Side-Chain Requirements for a Minibinder Against Bacterial Single-Stranded DNA-Binding Protein

A surface built from strands and loops poses a mixed chemical problem: a binder must cover its nonpolar side chains while compensating its polar groups for the water they lose. On bacterial single-stranded DNA-binding protein, the site considered here interleaves aromatic rings and valines with arginines, amides and open backbone. All structures and outcomes described here are computed, and none has been measured.

The target sequence is: MQHNVFVGNLGKAPVLSGVGDRAVCRFTLIENEYAGRDGDGNAKQRTTSIDFVTFRAKAEAIAKSAMKGDQIIVTYRIENNNYTPQGSTETRYGFNFIAEEFKFGAPGPEKRAQWANRDNQQSSHDDQHSQFQE

The starting minibinder, 67 residues long, is: SKYLFLEDEGLFLIHDIDKKIMTVIDDNMNDKVYDFDEDKGAYYLEEYGLYIRYDKDKNKHTVLPAQ

Structure prediction before any mutation:
Amino acid sequence: MQHNVFVGNLGKAPVLSGVGDRAVCRFTLIENEYAGRDGDGNAKQRTTSIDFVTFRAKAEAIAKSAMKGDQIIVTYRIENNNYTPQGSTETRYGFNFIAEEFKFGAPGPEKRAQWANRDNQQSSHDDQHSQFQE
Amino acid sequence: SKYLFLEDEGLFLIHDIDKKIMTVIDDNMNDKVYDFDEDKGAYYLEEYGLYIRYDKDKNKHTVLPAQ
Repeated sequence: MQHNVFVGNLGKAPVLSGVGDRAVCRFTLIENEYAGRDGDGNAKQRTTSIDFVTFRAKAEAIAKSAMKGDQIIVTYRIENNNYTPQGSTETRYGFNFIAEEFKFGAPGPEKRAQWANRDNQQSSHDDQHSQFQE
Repeated sequence: SKYLFLEDEGLFLIHDIDKKIMTVIDDNMNDKVYDFDEDKGAYYLEEYGLYIRYDKDKNKHTVLPAQ
């Protein structure tokens, strides 16, 4: 039984390949955590990045809507990716991190700019009065 | 279906073991479907110059060059 959740920021635009039932989307989430202080007393961060893959309708959905810097909450499964590469007689052991569900958290700067531009085109007044819970 | 990522080639494979079909997903967004080649005992991924052999007892794929 696996229970895996990762919360991070999208490192770059998702990479979509294929269409429909064969759609595959790859994306990298980056998470930074406070990890104490270094020898000079400065705050030290531990950075963790995971390369996720997702398939079919979810692949198309995330590729369409996610932008660099967006916070994404991913529920995922870890599966073995073990095979013998060409030119080798030994098995390469690895993992696929398969995104099963995702949810958008805080929008990144690019998405916020896109939303601000769209709001200005619809109504020049709404940005001045709106309280955003993003 | 079984998913395999060929790290050096950057290819995702979807292996339907029961139907003996291998689907290759790449950045060109073309459907590339290969049937099992009974004479070679492998999938011949002609456009990529690769053979893919599958050992069902070990549940393991082997990638071989096609020349």

Each mutant carries several swaps in the binder and is compared with the working design, the best sequence up to that point.

The first mutant is Y3->W + P65->Y. Binder Y3 rests on target F55, while P65 grazes target Q86. The pair is predicted to harm binding. No reliable complex emerges, so contacts cannot explain the loss, although both swaps add bulk.

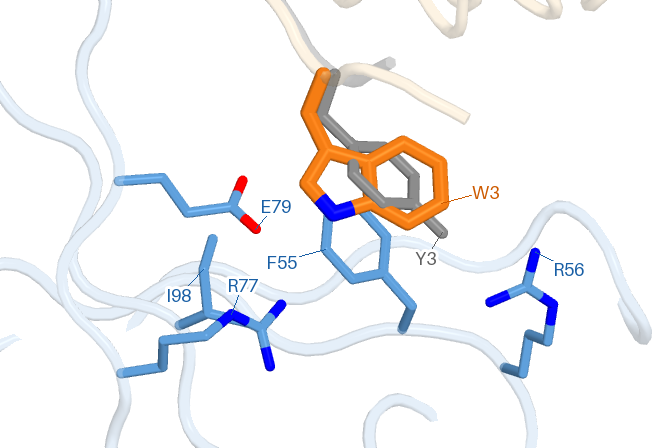
Y3->W near target F55 and I98, with the old side chain gray, the new one orange and target residues blue. Each close-up shows one of several predicted models, with close polar atoms joined by dashes; the text follows the consensus of the predictions, so the two can differ.

In I25->T + V63->G, the original isoleucine touches target S17, R22 and V24, and the valine lies against target Y83, P85 and Q86. Modelled binding underperforms the working design. T25 retains only target S17, and G63 only its backbone hydrogen bond to target T84. Lost nonpolar packing is a likely cause.

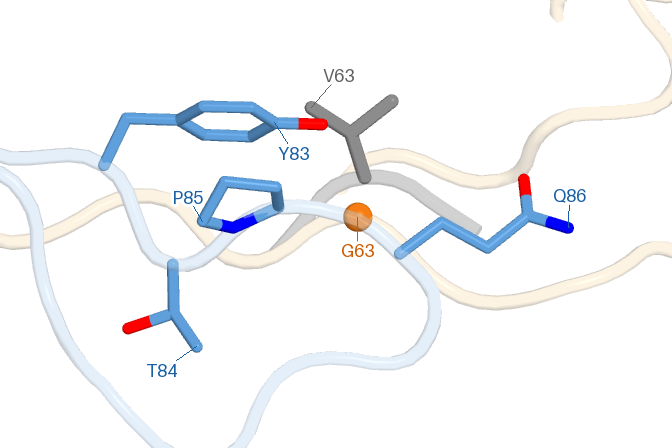
V63->G beside target Y83, T84, P85 and Q86.

D26->W + H61->M replaces an aspartate skirting target S17 and G18 and a histidine whose backbone pairs with target T84. Predicted binding strength persists at about the same level, and the swaps are not kept. W26 finds no lasting partner, while M61 preserves the pairing and touches target Y83.

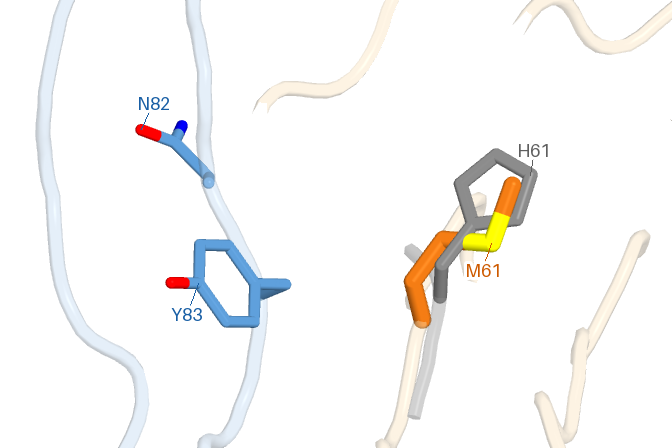
H61->M beside target N82 and Y83.

T62->S + V63->Q alters a threonine resting on target T84 and the valine against target Y83. It seems to diminish predicted affinity. S62 hardly reaches T84, and Q63 leaves Y83 while adding a backbone bond to target Q86. That bond apparently does not repay the lost packing.

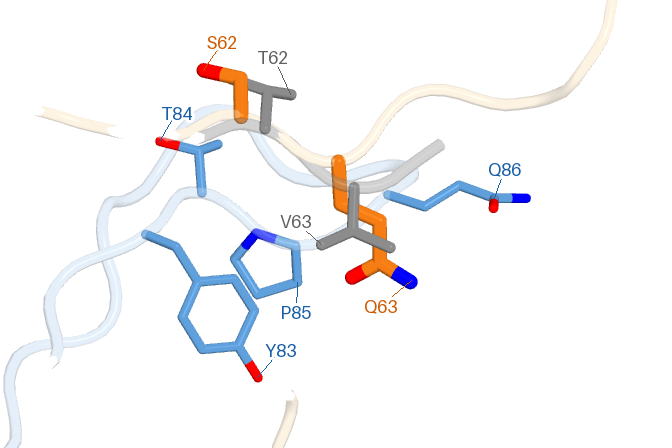
T62->S + V63->Q with target Y83 through Q86.

V63->Q + L64->Q combines the same valine swap with replacement of a leucine that only brushes target Q86. The computed effect on binding is harmful. Q64 stays peripheral and Q63 again misses target Y83, which casts suspicion on the shared swap without isolating it.

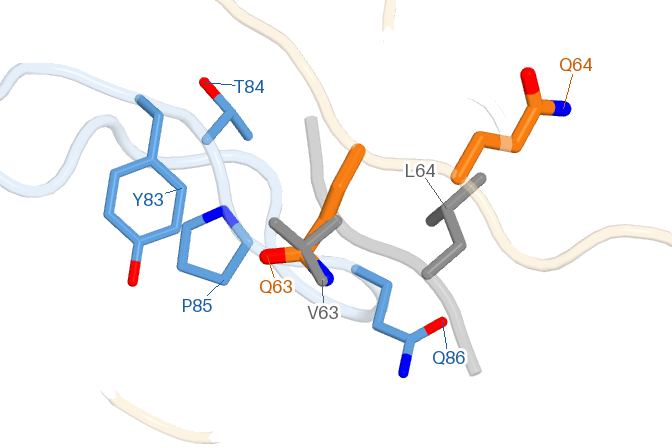
V63->Q + L64->Q with target Y83 through Q86.

L4->M + I25->V changes a leucine on target Y83 and the isoleucine spanning target S17, R22 and V24. Predicted binding falls below that of the working design. M4 still meets Y83, but the shorter V25 no longer reaches R22, which may contribute.

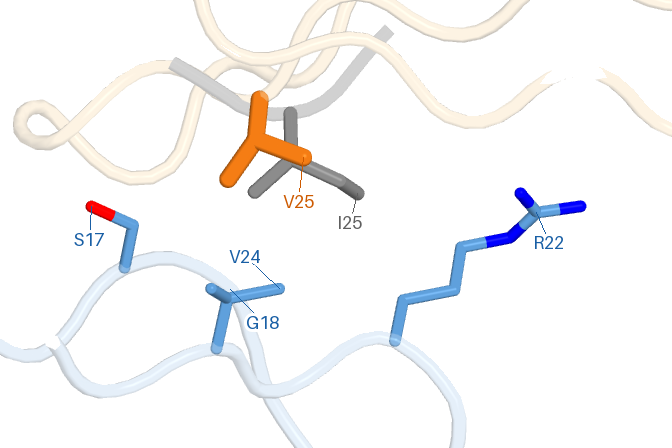
I25->V among target S17, G18, R22 and V24.

F5->Q + H61->Y changes residues that bond through their backbones, to target N81 and T84 respectively. Predicted binding strength grows, and this mutant becomes the working design. Both bonds remain and some contacts elsewhere disappear, so the contacts do not explain the gain.

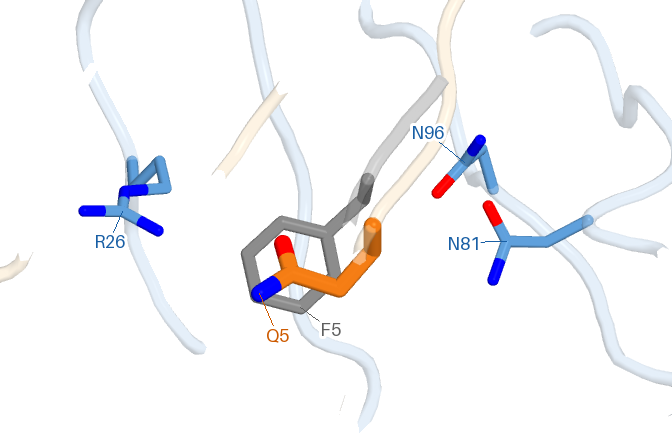
F5->Q near target R26, N81 and N96.

In D8->E + M29->N, the aspartate forms a salt bridge with target R92 and the methionine lies on target V15 and S17. The swaps appear to lower modelled affinity. N29 hydrogen-bonds to target S17 and the L16 backbone, but E8 scarcely meets R92. Losing the bridge may outweigh the new bonds here.

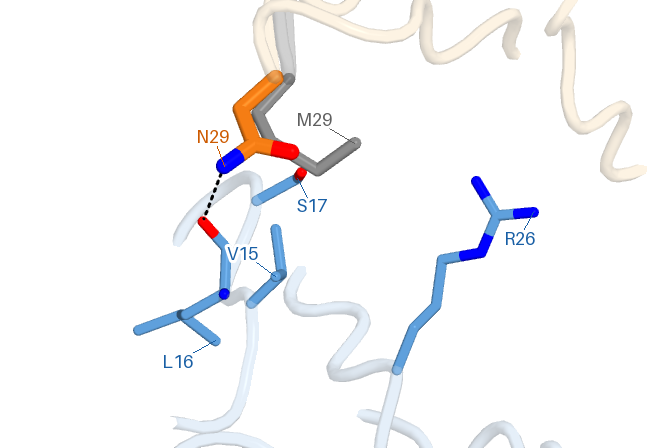
M29->N near target V15, L16, S17 and R26.

D8->R + E9->F replaces that same aspartate and a glutamate hydrogen-bonded to target Q86. The change is predicted to be severely harmful, and no dependable binding arrangement is found. Repulsion is a plausible reason, since a loop facing target R92 loses acidic groups and acquires a positive charge.

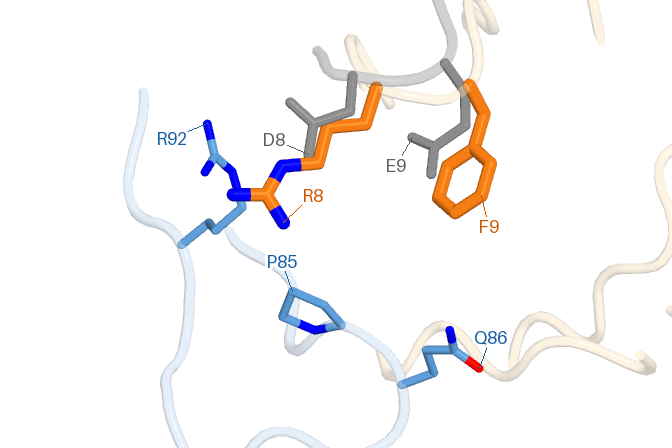
D8->R + E9->F near target P85, Q86 and R92.

L4->F + L6->F + V63->H puts rings in place of aliphatic side chains that all touch target Y83. Computed binding greatly underperforms the working design. The binder cannot be placed with confidence, so crowding around the tyrosine is only a conjecture.

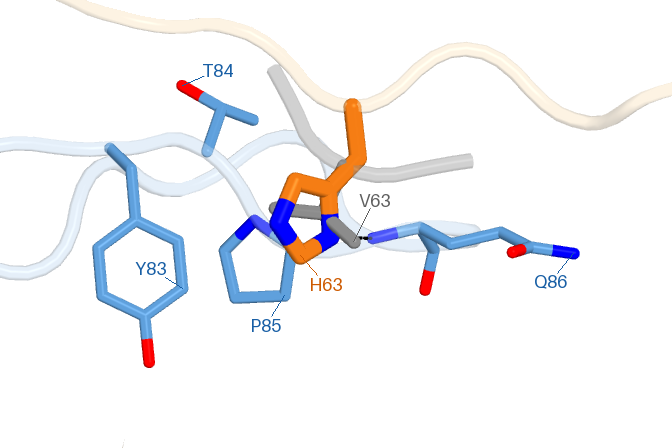
V63->H beside target Y83, T84, P85 and Q86.

L50->H + Y61->S changes a leucine at the fringe of target Q86 and the tyrosine paired with the target T84 backbone. Expected binding strength shrinks. H50 hydrogen-bonds to Q86 and S61 adds backbone pairing with target N82, but binder T62 and V63 lose their packing on target T84 and Y83, respectively. The added bonds seem insufficient compensation.

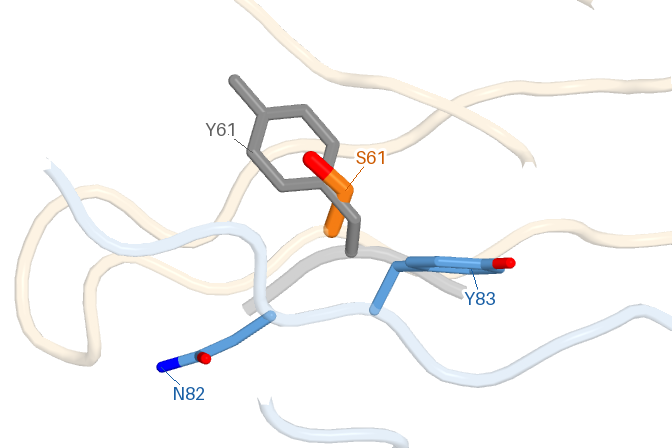
Y61->S beside target N82 and Y83.

In Y3->V + F12->I + K60->I, the tyrosine covers target F55 and I98, the phenylalanine covers target V24, V53 and F55, and the lysine skims target T84 and T91. The combination seems to enhance predicted affinity and is carried forward. V3 keeps the tyrosine's contacts, I12 lies on target V24 and R26, and I60 settles against target N82 and T91. Binder Y61 also gains backbone pairing with N82. Beta-branched residues generally suit strands, which may help, but no single swap can be credited.

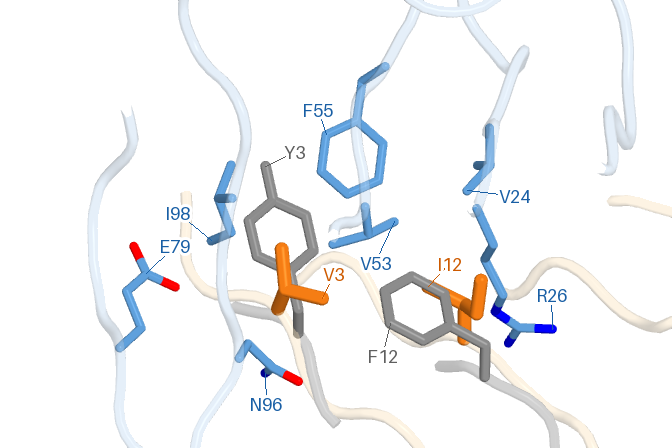
Y3->V + F12->I among target V24, R26, V53, F55 and I98.

I60->T + Y61->M changes that new isoleucine and a tyrosine that now touches target Y83 while pairing with target N82 and T84. The swaps are predicted to be detrimental to binding. T60 has no stable contact, and M61 keeps only the T84 pairing, suggesting a looser hold on this target strand.

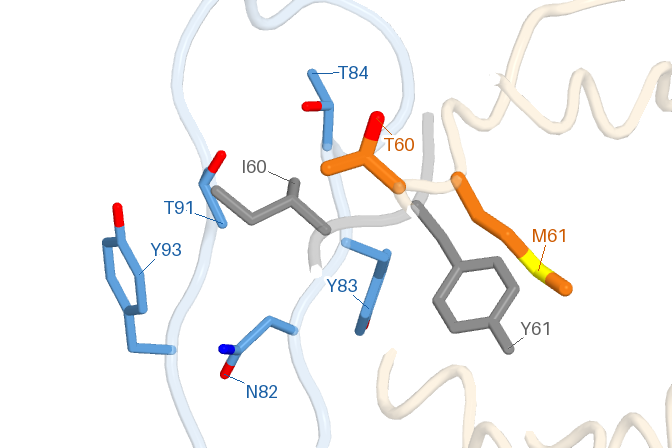
I60->T + Y61->M near target N82, Y83, T84 and T91.

I12->S + Y61->R replaces the isoleucine on target V24 and R26 along with the same tyrosine. Modelled binding falls far short of the working design. S12 trades packing for a hydrogen bond to R26, and R61 loses target N82 and Y83. Uncovering separate patches at once may explain the size of the drop.

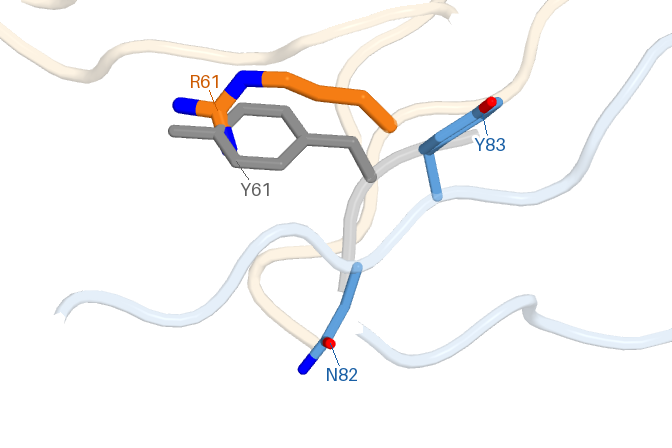
Y61->R beside target N82 and Y83.

In L6->I + E7->V + V63->N, the leucine touches target Y83, the glutamate bonds to Y83 through its backbone and bridges to target R92, and the valine rests on target P85. Predicted binding strength declines. I6 and N63 both touch Y83, but N63 loses P85 and backbone pairing with target Q86, while V7 disengages. The missing salt bridge is one probable cost.

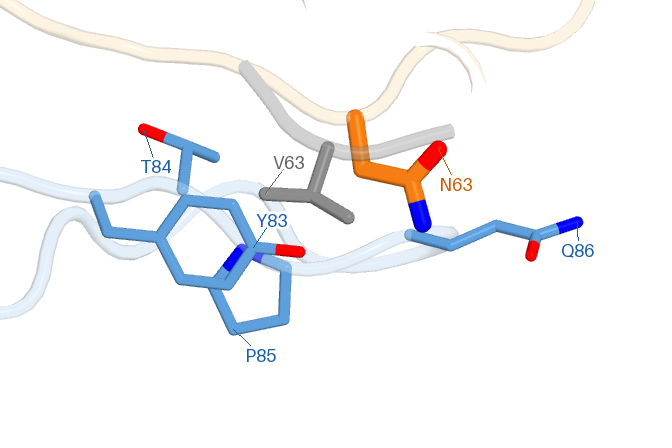
V63->N beside target Y83, T84, P85 and Q86.

M29->N + D31->Q replaces a methionine lying on target S17 and an aspartate salt-bridged to target R22. The pair appears to raise computed affinity and joins the working design. N29 hydrogen-bonds to the target's L16 backbone, S17 and R26, and Q31 to target S17 and the backbones of S17 and R22. Amides both donate and accept hydrogen bonds, which probably suits this polar edge. The earlier loss with M29->N may therefore reflect its partner swap or its different background.

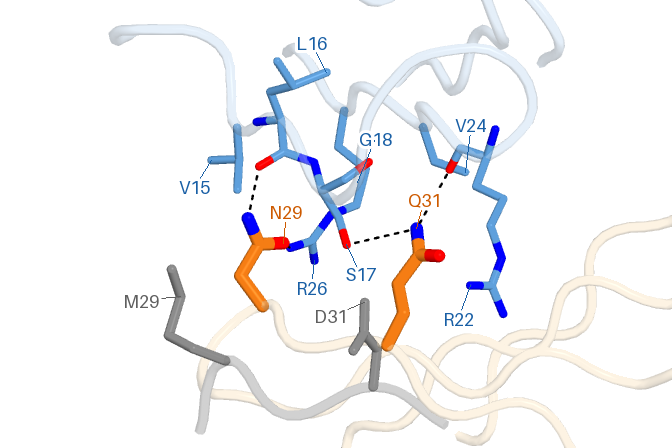
M29->N + D31->Q near target L16, S17, R22 and R26, with the old binder laid onto the new pose.

D8->E + L50->I changes the aspartate bridging to target R92 and the leucine bordering target Q86. The predicted effect on binding is inconsequential, and the working design stands. I50 remains marginal, while E8 this time keeps the bridge and also reaches target Y83 and P85. Glutamate thus seems tolerable when the charge pair survives.

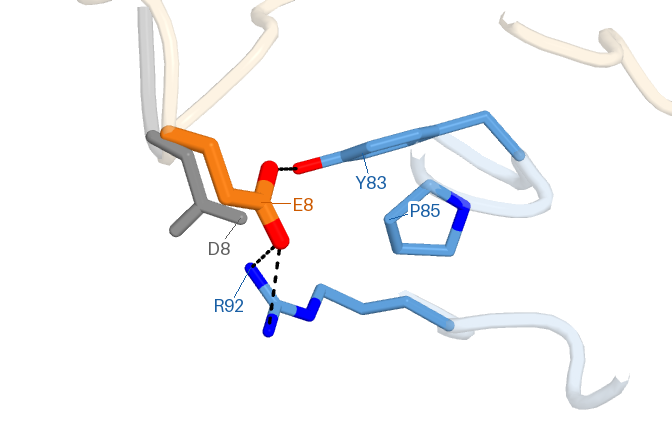
D8->E near target Y83, P85 and R92.

The best design overall carries Y3->V + F5->Q + F12->I + M29->N + D31->Q + K60->I + H61->Y. Its interface is modelled with confidence, and it is predicted to bind far better than the starting design.

Its sequence is: SKVLQLEDEGLILIHDIDKKIMTVIDDNNNQKVYDFDEDKGAYYLEEYGLYIRYDKDKNIYTVLPAQ

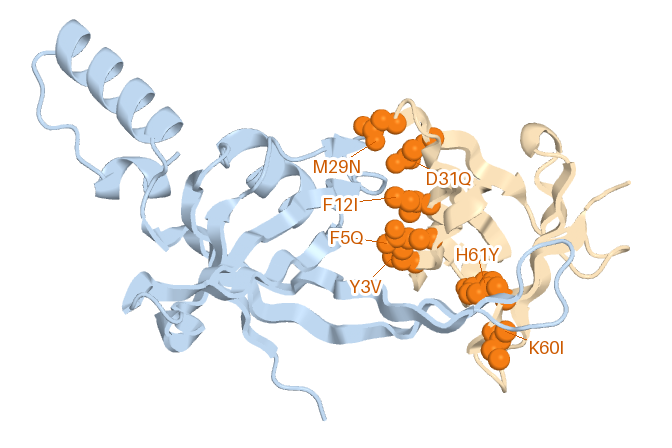
The whole final complex, with the target pale blue, the binder pale orange and side chains that differ from the start as orange spheres.

The predictions favor a binder that pairs its backbone with target N82, T84 and Q86 through positions 61 and 63, and surrounds target Y83 with aliphatic L4, L6 and V63 and aromatic Y61. They favor branched nonpolar side chains at binder position 3 against target F55, at 12 against target R26, at 25 against target S17 and V24, and at 60 against target N82 and T91. The preferred polar groups are acids at binder positions 7 and 8 facing target R92, glutamine at 5 near target N96, and amides at 29 and 31 along target L16, S17 and R22.

Because swaps always come in groups, these preferences remain inferences. Within that limit, the predictions argue against adding several rings around target Y83, removing the acids that face target R92, and making binder positions 12, 25, 60 or 63 smaller or more polar than in the final design.